# Nanobody design against a ferritin-like domain-containing protein

The target is a ferritin-like domain-containing protein from Rhizobiaceae: MAHTQDHFANWLRDAHGLEEQAVTMLAAQARRIENYPLLKARIEEHLAETKGHVQALQSLLDKLPNGRTSILKDVTGRLSATLQGLGGALTHDEVVKGAMAAYAFEHVEIATYRVLIAAADELGEVEAKAVFEDILADEVAMASWLEENLDDTTRLFLMRDERELQAKR

The starting nanobody, numbered sequentially along its chain, is: QVQLVESGGGLVQSGDSLRLSCTASGRTFRLNDMGWYRQAPGKRRELVADIDDDGSTNYADSVKGRFTISRDNTKDTVYLQMNSLKPEDTAVYYCNALSHGTDKPYWGKGTQVTVSS

The predicted pose of the binder on its target:
């Protein structure tokens, strides 16, 4: 159980870092989107959810015994930077790349919470498991919304671009 | 909710003129970019002309100099003046509008234009 507790603590810190990076990414996307109102609105809604996730995870982290900083922060940071780099702020298709990056990021988070739920279950961490399940529901809902709406974003971008309208964002 | 209603289609002879109209209701389109597409039998739908709410226009190369798009914002109506019509212009013409209320464009049901030689 000591090794299991160490893995759980490290994965919880990783999830908290991912959620903080998600706040940064979603806030930037929300500020930049101009011509895709439903996408903008859903991103703003999820940004608010994600801020709540950061707080919920911080509360769980505050209950952990003091331990070493996770070495995996560098790996998690590089994965997140790669996904945010796909956001395309310097490219003409920024909004499409941004939606792609958001969709991929949601699936990293979904995987993370499924791992945490399994670990919490093995540890009998009933409160933590319930928190992860609530967060997982939000992440699945966002991933599903993006999956259902990427087609619309892509088609609107192509139409705006063909008409020489501002399509980038 | 926005609805687009086209009118003015019909059968004409080569060289004739025809004017299409499309009226938008629901009023969310005053910030909207409006346009005309057409689809001939066996072909993909193609952009013909569009106009933004500043009046800036864009035309397909195949219609430049012959077709003119205009709008009357007081009536929420876009027009397509089609001069020097050719048999190749035979198609169903669709009105299109972009809206701040959705990420999906609005489409009319279309109006048939047939140009006989």
């Amino acid at each position: 159980m000591a090794h299991t507790q160490d893995h759980f603590a490290n994965w919880l810190r990783d999830a908290h870092g991912l959620e903080e990076q998600a706040v940064t990414m979603l806030a930037a996307q929300a500020r930049r989107i101009e011509n895709y109102p439903l996408l903008k609105a859903r991103i703003e809604e999820h940004l608010a959810e994600t801020k709540g996730h950061v707080q919920a995870l911080q509360s769980l982290l505050d209950k952990l015994p003091n331990g070493r900083t996770s070495i995996l922060k560098d790996v998690t940071g590089r994965l997140s930077a790669t996904l945010q780099g796909l956001g395309g702020a310097l490219t003409h298709d920024e909004v499409v790349k941004g939606a792609m990056a958001a969709y991929a990021f949601e699936h990293v988070e979904i995987a993370t919470y499924r791992v945490l739920i399994a670990a919490a279950d093995e540890l009998g961490e009933v409160e933590a498991k319930a928190v992860f399940e609530d967060i997982l529901a939000d992440e699945v809902a966002m991933a599903s919304w993006l999956e259902e709406n990427l087609d619309d974003t892509t088609r609107l971008f192509l139409m705006r671009d063909e008409r020489e309208l501002q399509a980038k964002r | 909710q926005v609805q687009l209603v086209e009118s003015g289609g019909g059968l004409v002879q080569s060289g004739d003129s025809l004017r299409l109209s499309c009226t938008a209701s629901g009023r969310t389109f005053r910030l909207n970019d409006m346009g005309w597409y057409r689809q001939a039998p066996g072909k993909r739908r193609e952009l013909v002309a569009d106009i933004d709410d500043d009046g800036s226009t864009n035309y397909a190369d195949s219609v430049k100099g012959r077709f003119t798009i205009s709008r009357d914002n007081t009536k929420d109506t876009v027009y397509l003046q089609m001069n020097s019509l050719k048999p190749e212009d035979t198609a169903v013409y669709y009105c299109n509008a972009l809206s701040h209320g959705t990420d999906k464009p609005y489409w009319g049901k279309g109006t048939q234009v047939t140009v006989s030689s």

Every structure and binding effect here is a computer prediction, not a measurement.

## The contacts around target Arg163

We begin with D50P/L98Y. The nanobody's Asp50, in CDR2, rests against target Arg163, while its Leu98, in CDR3, lies against target Arg160 and Arg163. Predicted binding is much weaker, and no reliable pose emerges. Proline removes a negative charge beside an arginine, and tyrosine may be too bulky, so either could be responsible. The starting design remains the parent sequence.

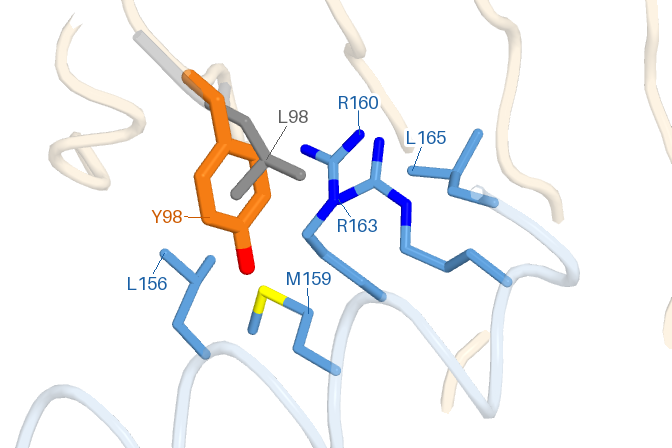
L98Y is overlaid on the parent pose near target Met159, Arg160 and Arg163, with the old side chain gray, the new one orange and target residues blue. These views use one predicted model apiece and draw its polar contacts as dashes; only those that persist from model to model count as bonds in the text.

Next comes D33N/N58E/G101D. Binder Asp33, in CDR1, forms a salt bridge with target Arg160 and touches Leu165. Binder Asn58 grazes target Glu162, Arg163 and Glu164, and binder Gly101 grazes target Pro37 and Leu38. The combination is predicted to be tolerated, with no real gain, so we keep the parent sequence. Asn33 trades the salt bridge for a hydrogen bond to Arg163, but binder Met34 loses its backbone bond to that arginine. Glu58 sits against the like-charged Glu164, and Asp101 stays peripheral. Gains and losses may cancel.

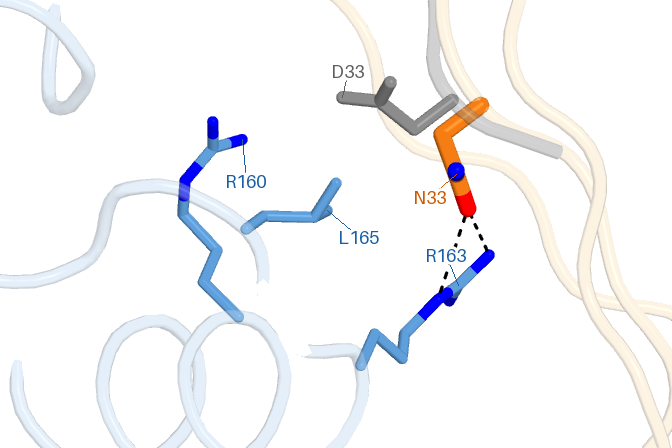
D33N is shown with target Arg160, Arg163 and Leu165.

Now take D52T/G101E/T102V. Binder Asp52 only brushes target Leu165, and binder Gly101 and Thr102 only brush target Pro37 and Leu38. Predicted affinity increases, and this candidate becomes the parent sequence. The new side chains remain just as marginal, and binder Asp33 even loses its salt bridge to target Arg160, so the contacts do not explain the gain.

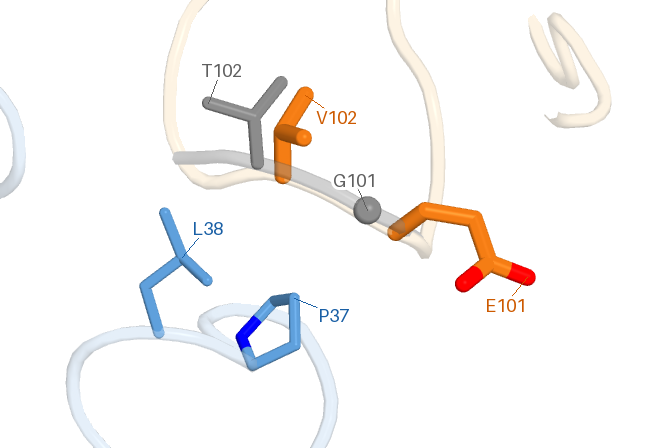
T102V and G101E appear beside target Pro37 and Leu38.

## CDR3 and the target's hydrophobic side chains

In L98M/E101F, we replace binder Leu98, which now lies against target Met159 and Arg163, and binder Glu101, at the fringe of target Pro37 and Leu38. This candidate is a far poorer predicted binder, and we discard it. Met98 reaches further, adding target Leu156 and Arg160, while Phe101 makes little contact. Yet target Arg163 loses both the backbone bond from binder Met34 and its contact with binder Leu47. The extra reach may come at the cost of the fit around that arginine.

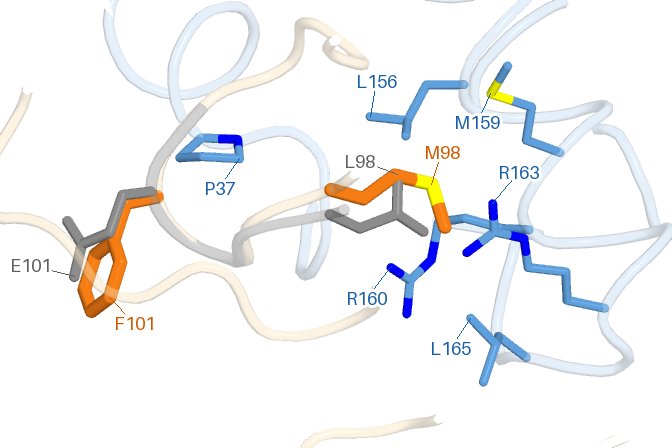
L98M and E101F are shown with target Pro37, Leu156, Met159, Arg160 and Arg163.

Consider L98Y/D103E/P105Y. Binder Leu98 and Pro105 both touch target Met159. Binder Asp103 nestles against target Tyr36, Pro37 and Leu38, and hydrogen-bonds to the backbone of Leu38 and Leu39. The changes are expected to hurt badly, and the parent sequence stands. We have no dependable pose, but two new rings could crowd Met159, and glutamate's extra carbon could misplace the carboxylate.

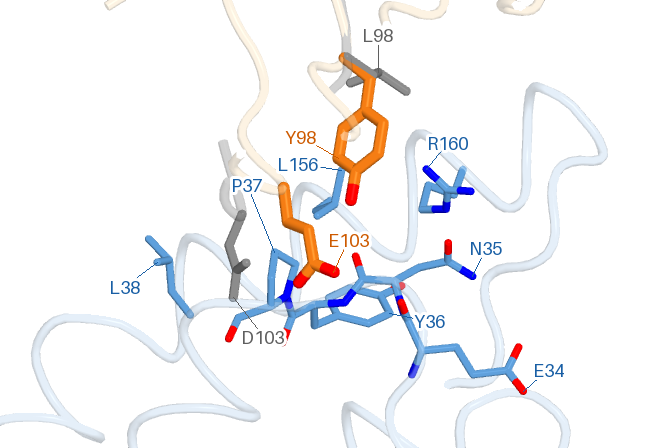
D103E and L98Y are overlaid on the parent pose near target Tyr36, Pro37, Leu38 and Leu156.

The candidate T52D/H100G/D103E alters binder Thr52, just within reach of target Leu165, and binder His100, just within reach of target Pro37. It also changes Asp103, the binder's link to the backbone of target Leu38 and Leu39. Predicted affinity decreases sharply, and we set the candidate aside. Its placement is uncertain. The starting design already had Asp52, so suspicion falls more on the longer acid at 103, or on glycine loosening CDR3.

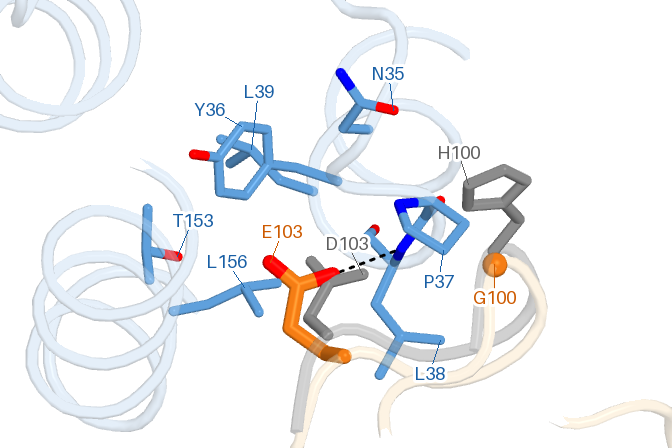
D103E and H100G are drawn with target Tyr36, Pro37, Leu38 and Leu39.

What about L98F/H100Q/P105Y? Binder Leu98 meets target Met159 and Arg163, binder Pro105 also meets Met159, and binder His100 skims target Pro37. Here predicted binding is far weaker, so nothing carries forward. No convincing complex forms. Phenylalanine keeps position 98 hydrophobic, which suggests that shape may matter too, although the other changes could account for the loss.

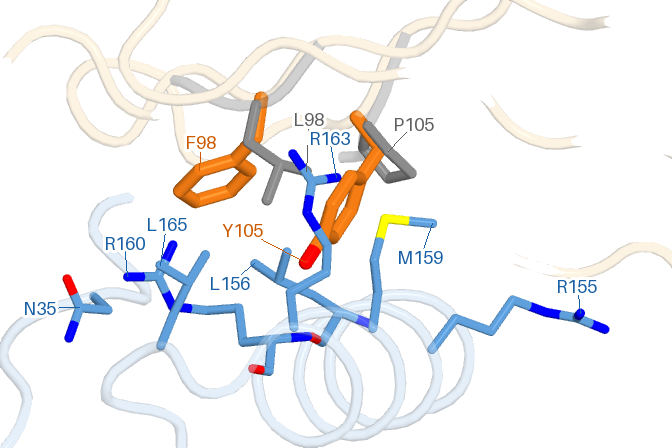
P105Y and L98F are overlaid on the parent pose near target Leu156, Met159 and Arg163.

With L98Y/E101M, we pair a change at binder Leu98, against target Met159 and Arg163, with one at binder Glu101, on the outskirts of target Pro37 and Leu38. The pair is predicted to be highly damaging and is dropped. The pose is unresolved. Tyr98 has now appeared with different partners and the same result, making it the likelier cause, though losing the charge at 101 may contribute.

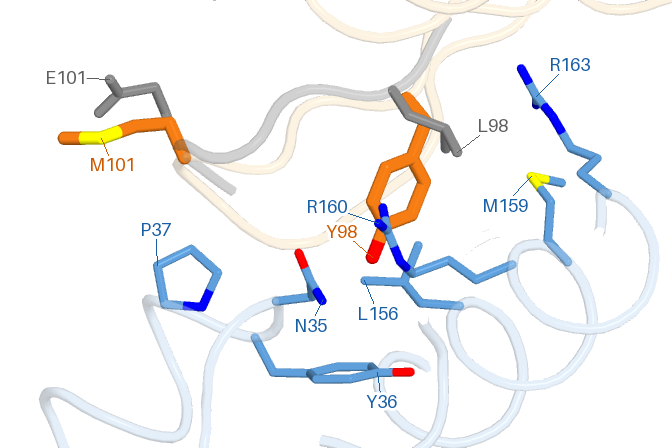
L98Y and E101M are overlaid on the parent pose near target Pro37, Met159 and Arg163.

We turn to H100F/D103P. Binder His100 has only a glancing contact with target Pro37, whereas binder Asp103 bonds to the backbone of target Leu38 and Leu39. We get a much poorer predicted binder and retain the parent sequence. There is no trustworthy pose to inspect. Proline's side chain cannot form those hydrogen bonds, and its ring restricts the loop, either of which might unseat CDR3.

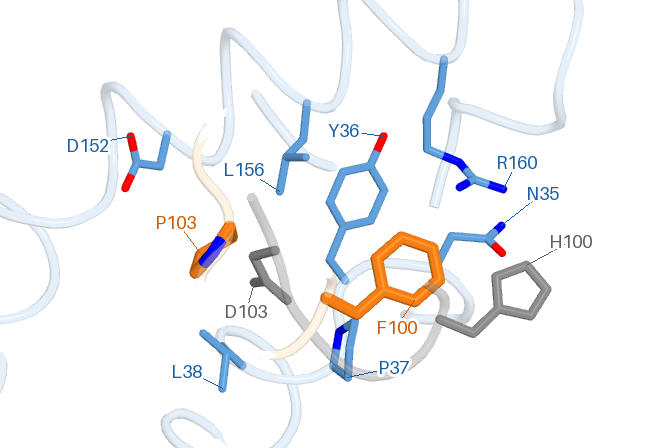
D103P and H100F are shown with target Tyr36, Pro37, Leu38 and Leu156.

## CDR1 and CDR2 beside target Leu165

Our next candidate is D33S/T52H. Binder Asp33 currently rests on target Leu165, which binder Thr52 hardly reaches. These changes are predicted to be advantageous, and they give us a new parent sequence. Ser33 hydrogen-bonds to target Arg163, His52 settles against Leu165, and binder Asp50 gains a salt bridge with Arg163.

Histidine's flat ring plausibly covers the leucine better, while the small serine may let polar groups gather around the arginine. Asn33 also bonded to Arg163, in a candidate with no net gain, so that bond may not be enough by itself. We cannot divide the credit between the changes.

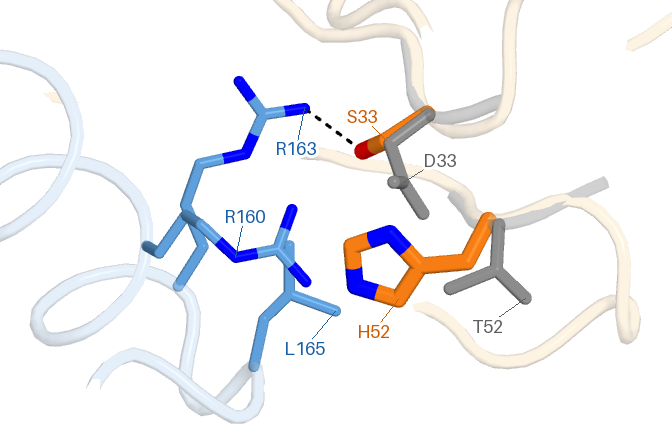
D33S and T52H appear with target Arg160, Arg163 and Leu165.

## The surfaces around target Leu38 and Met159

In N96Y/D103W, both original residues are small and polar. Binder Asn96 touches target Met159 and hydrogen-bonds to Arg163. Binder Asp103 lies against target Tyr36 and Leu38 and bonds to the backbone of Leu38 and Leu39. Predicted affinity decreases steeply, leaving the parent sequence in place. No credible pose is found. Large aromatic rings probably cannot reproduce these close polar contacts.

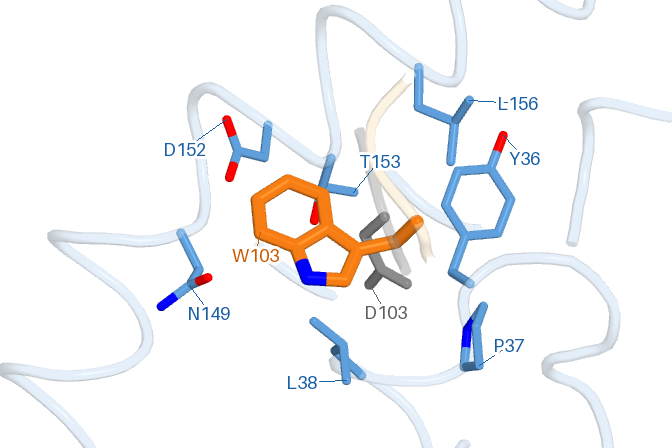
D103W is overlaid on the parent pose near target Tyr36, Pro37, Leu38 and Leu156.

Then we have G35R/D103K. Binder Gly35 sits at the edge of target Arg163, and binder Asp103 holds the backbone of target Leu38 and Leu39. This pair is expected to hurt considerably, and we leave it behind. Without a firm pose, we can only infer why. Arg35 would bring bulk and positive charge toward another arginine, and lysine cannot accept hydrogen bonds from backbone NH groups as aspartate can.

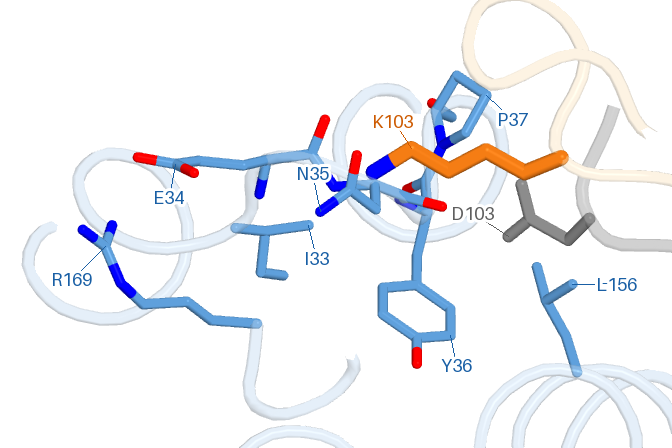
D103K is overlaid on the parent pose near target Asn35, Tyr36 and Pro37.

Now look at N96Q/P105A. Binder Asn96 and Pro105 both contact target Met159, and Asn96 also bonds to target Arg163. Predicted binding is much weaker, so the parent sequence is unchanged. Yet Gln96 and Ala105 keep those same contacts. Elsewhere, binder Leu98 gains target Leu156, and binder Leu47 loses target Glu162. These shifts hardly explain so large a drop. A longer amide might strain the fit, or losing proline might make CDR3 floppier.

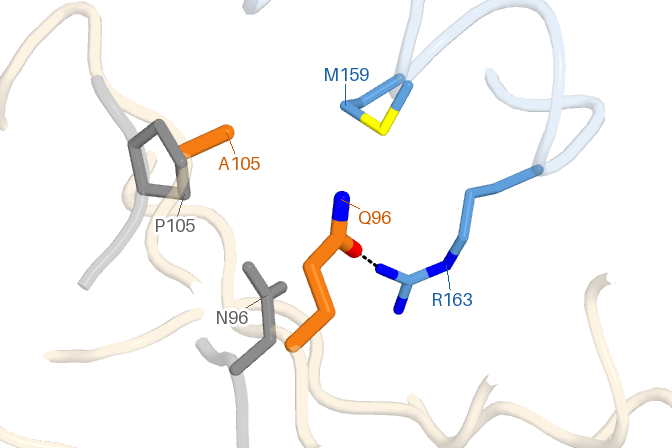
N96Q and P105A are drawn with target Met159 and Arg163.

The changes V102Y/D103I/P105V fall close together in CDR3. Binder Val102 now leans on target Leu38, binder Asp103 bonds to the backbone of Leu38 and Leu39, and binder Pro105 sits on target Met159. The set is predicted to be severely damaging and is not kept. The binder finds no well-defined position. Isoleucine may seem suited to the neighboring leucines, but its side chain cannot hydrogen-bond to their backbone. The other changes may also reshape the loop.

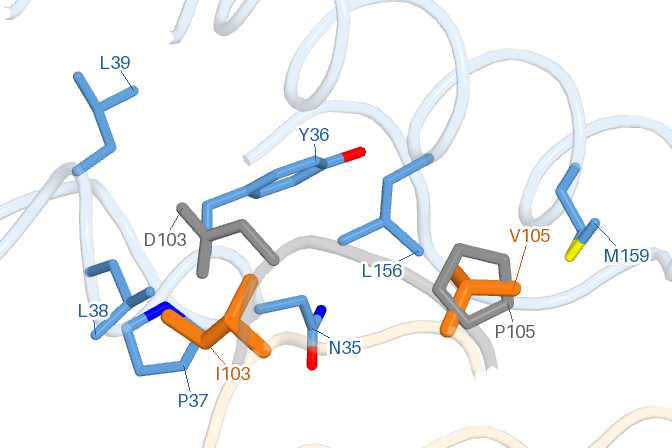
D103I and P105V are overlaid on the parent pose near target Leu38, Leu39 and Met159.

In L98S/K104L, we change binder Leu98, against target Met159 and Arg163, and binder Lys104, which forms a salt bridge with target Asp152. The result is a far poorer predicted binder, and we stay with the parent sequence. The pose is again unreliable. Serine would give up hydrophobic contact and leucine would give up the charge pair, and either loss could matter.

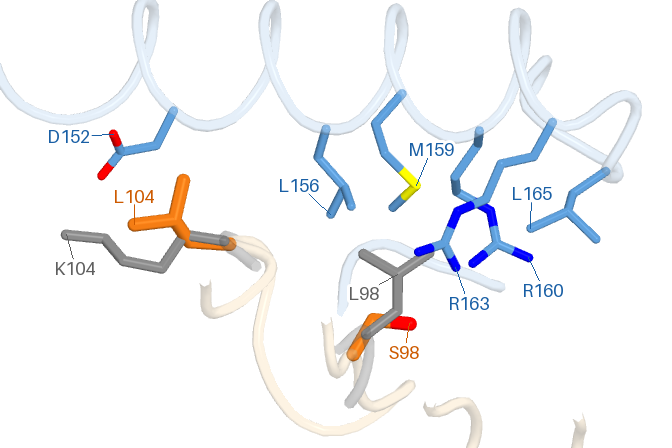
L98S and K104L are shown with target Asp152, Leu156, Met159 and Arg163.

## The interface as a whole

The best design carries D33S/D52H/G101E/T102V relative to the start: QVQLVESGGGLVQSGDSLRLSCTASGRTFRLNSMGWYRQAPGKRRELVADIHDDGSTNYADSVKGRFTISRDNTKDTVYLQMNSLKPEDTAVYYCNALSHEVDKPYWGKGTQVTVSS

Its predicted binding is stronger than that of the starting nanobody, with moderate confidence in the modelled interface.

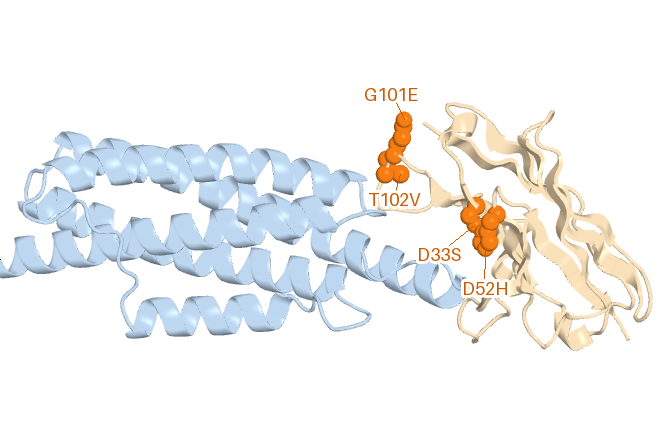
The final complex shows the target in pale blue and the binder in pale orange, with side chains that differ from the start as orange spheres.

So what does this target want? Around its Arg163, the predictions favor compact polar and acidic partners: binder Ser33, Asp50 and Asn96, together with the Met34 backbone. Target Met159 takes hydrophobic cover from binder Leu98, Pro105 and the framework's Trp107, while framework Leu47 rests against target Glu162 and Arg163.

At the backbone of target Leu38 and Leu39, the predictions favor a short hydrogen-bond acceptor, binder Asp103. Binder Lys104 supplies a positive charge for target Asp152. At the margins, binder His52 covers target Leu165, and binder Val102 offers a small hydrophobic side chain to Leu38.

The predictions argue against replacing binder Asn96, Leu98, Asp103 or Pro105, whether with aromatic rings or with close chemical relatives. Every candidate that does so is a much poorer predicted binder, although each carries other changes too. They favor preserving that CDR3 core and adjusting the lightly engaged positions around it.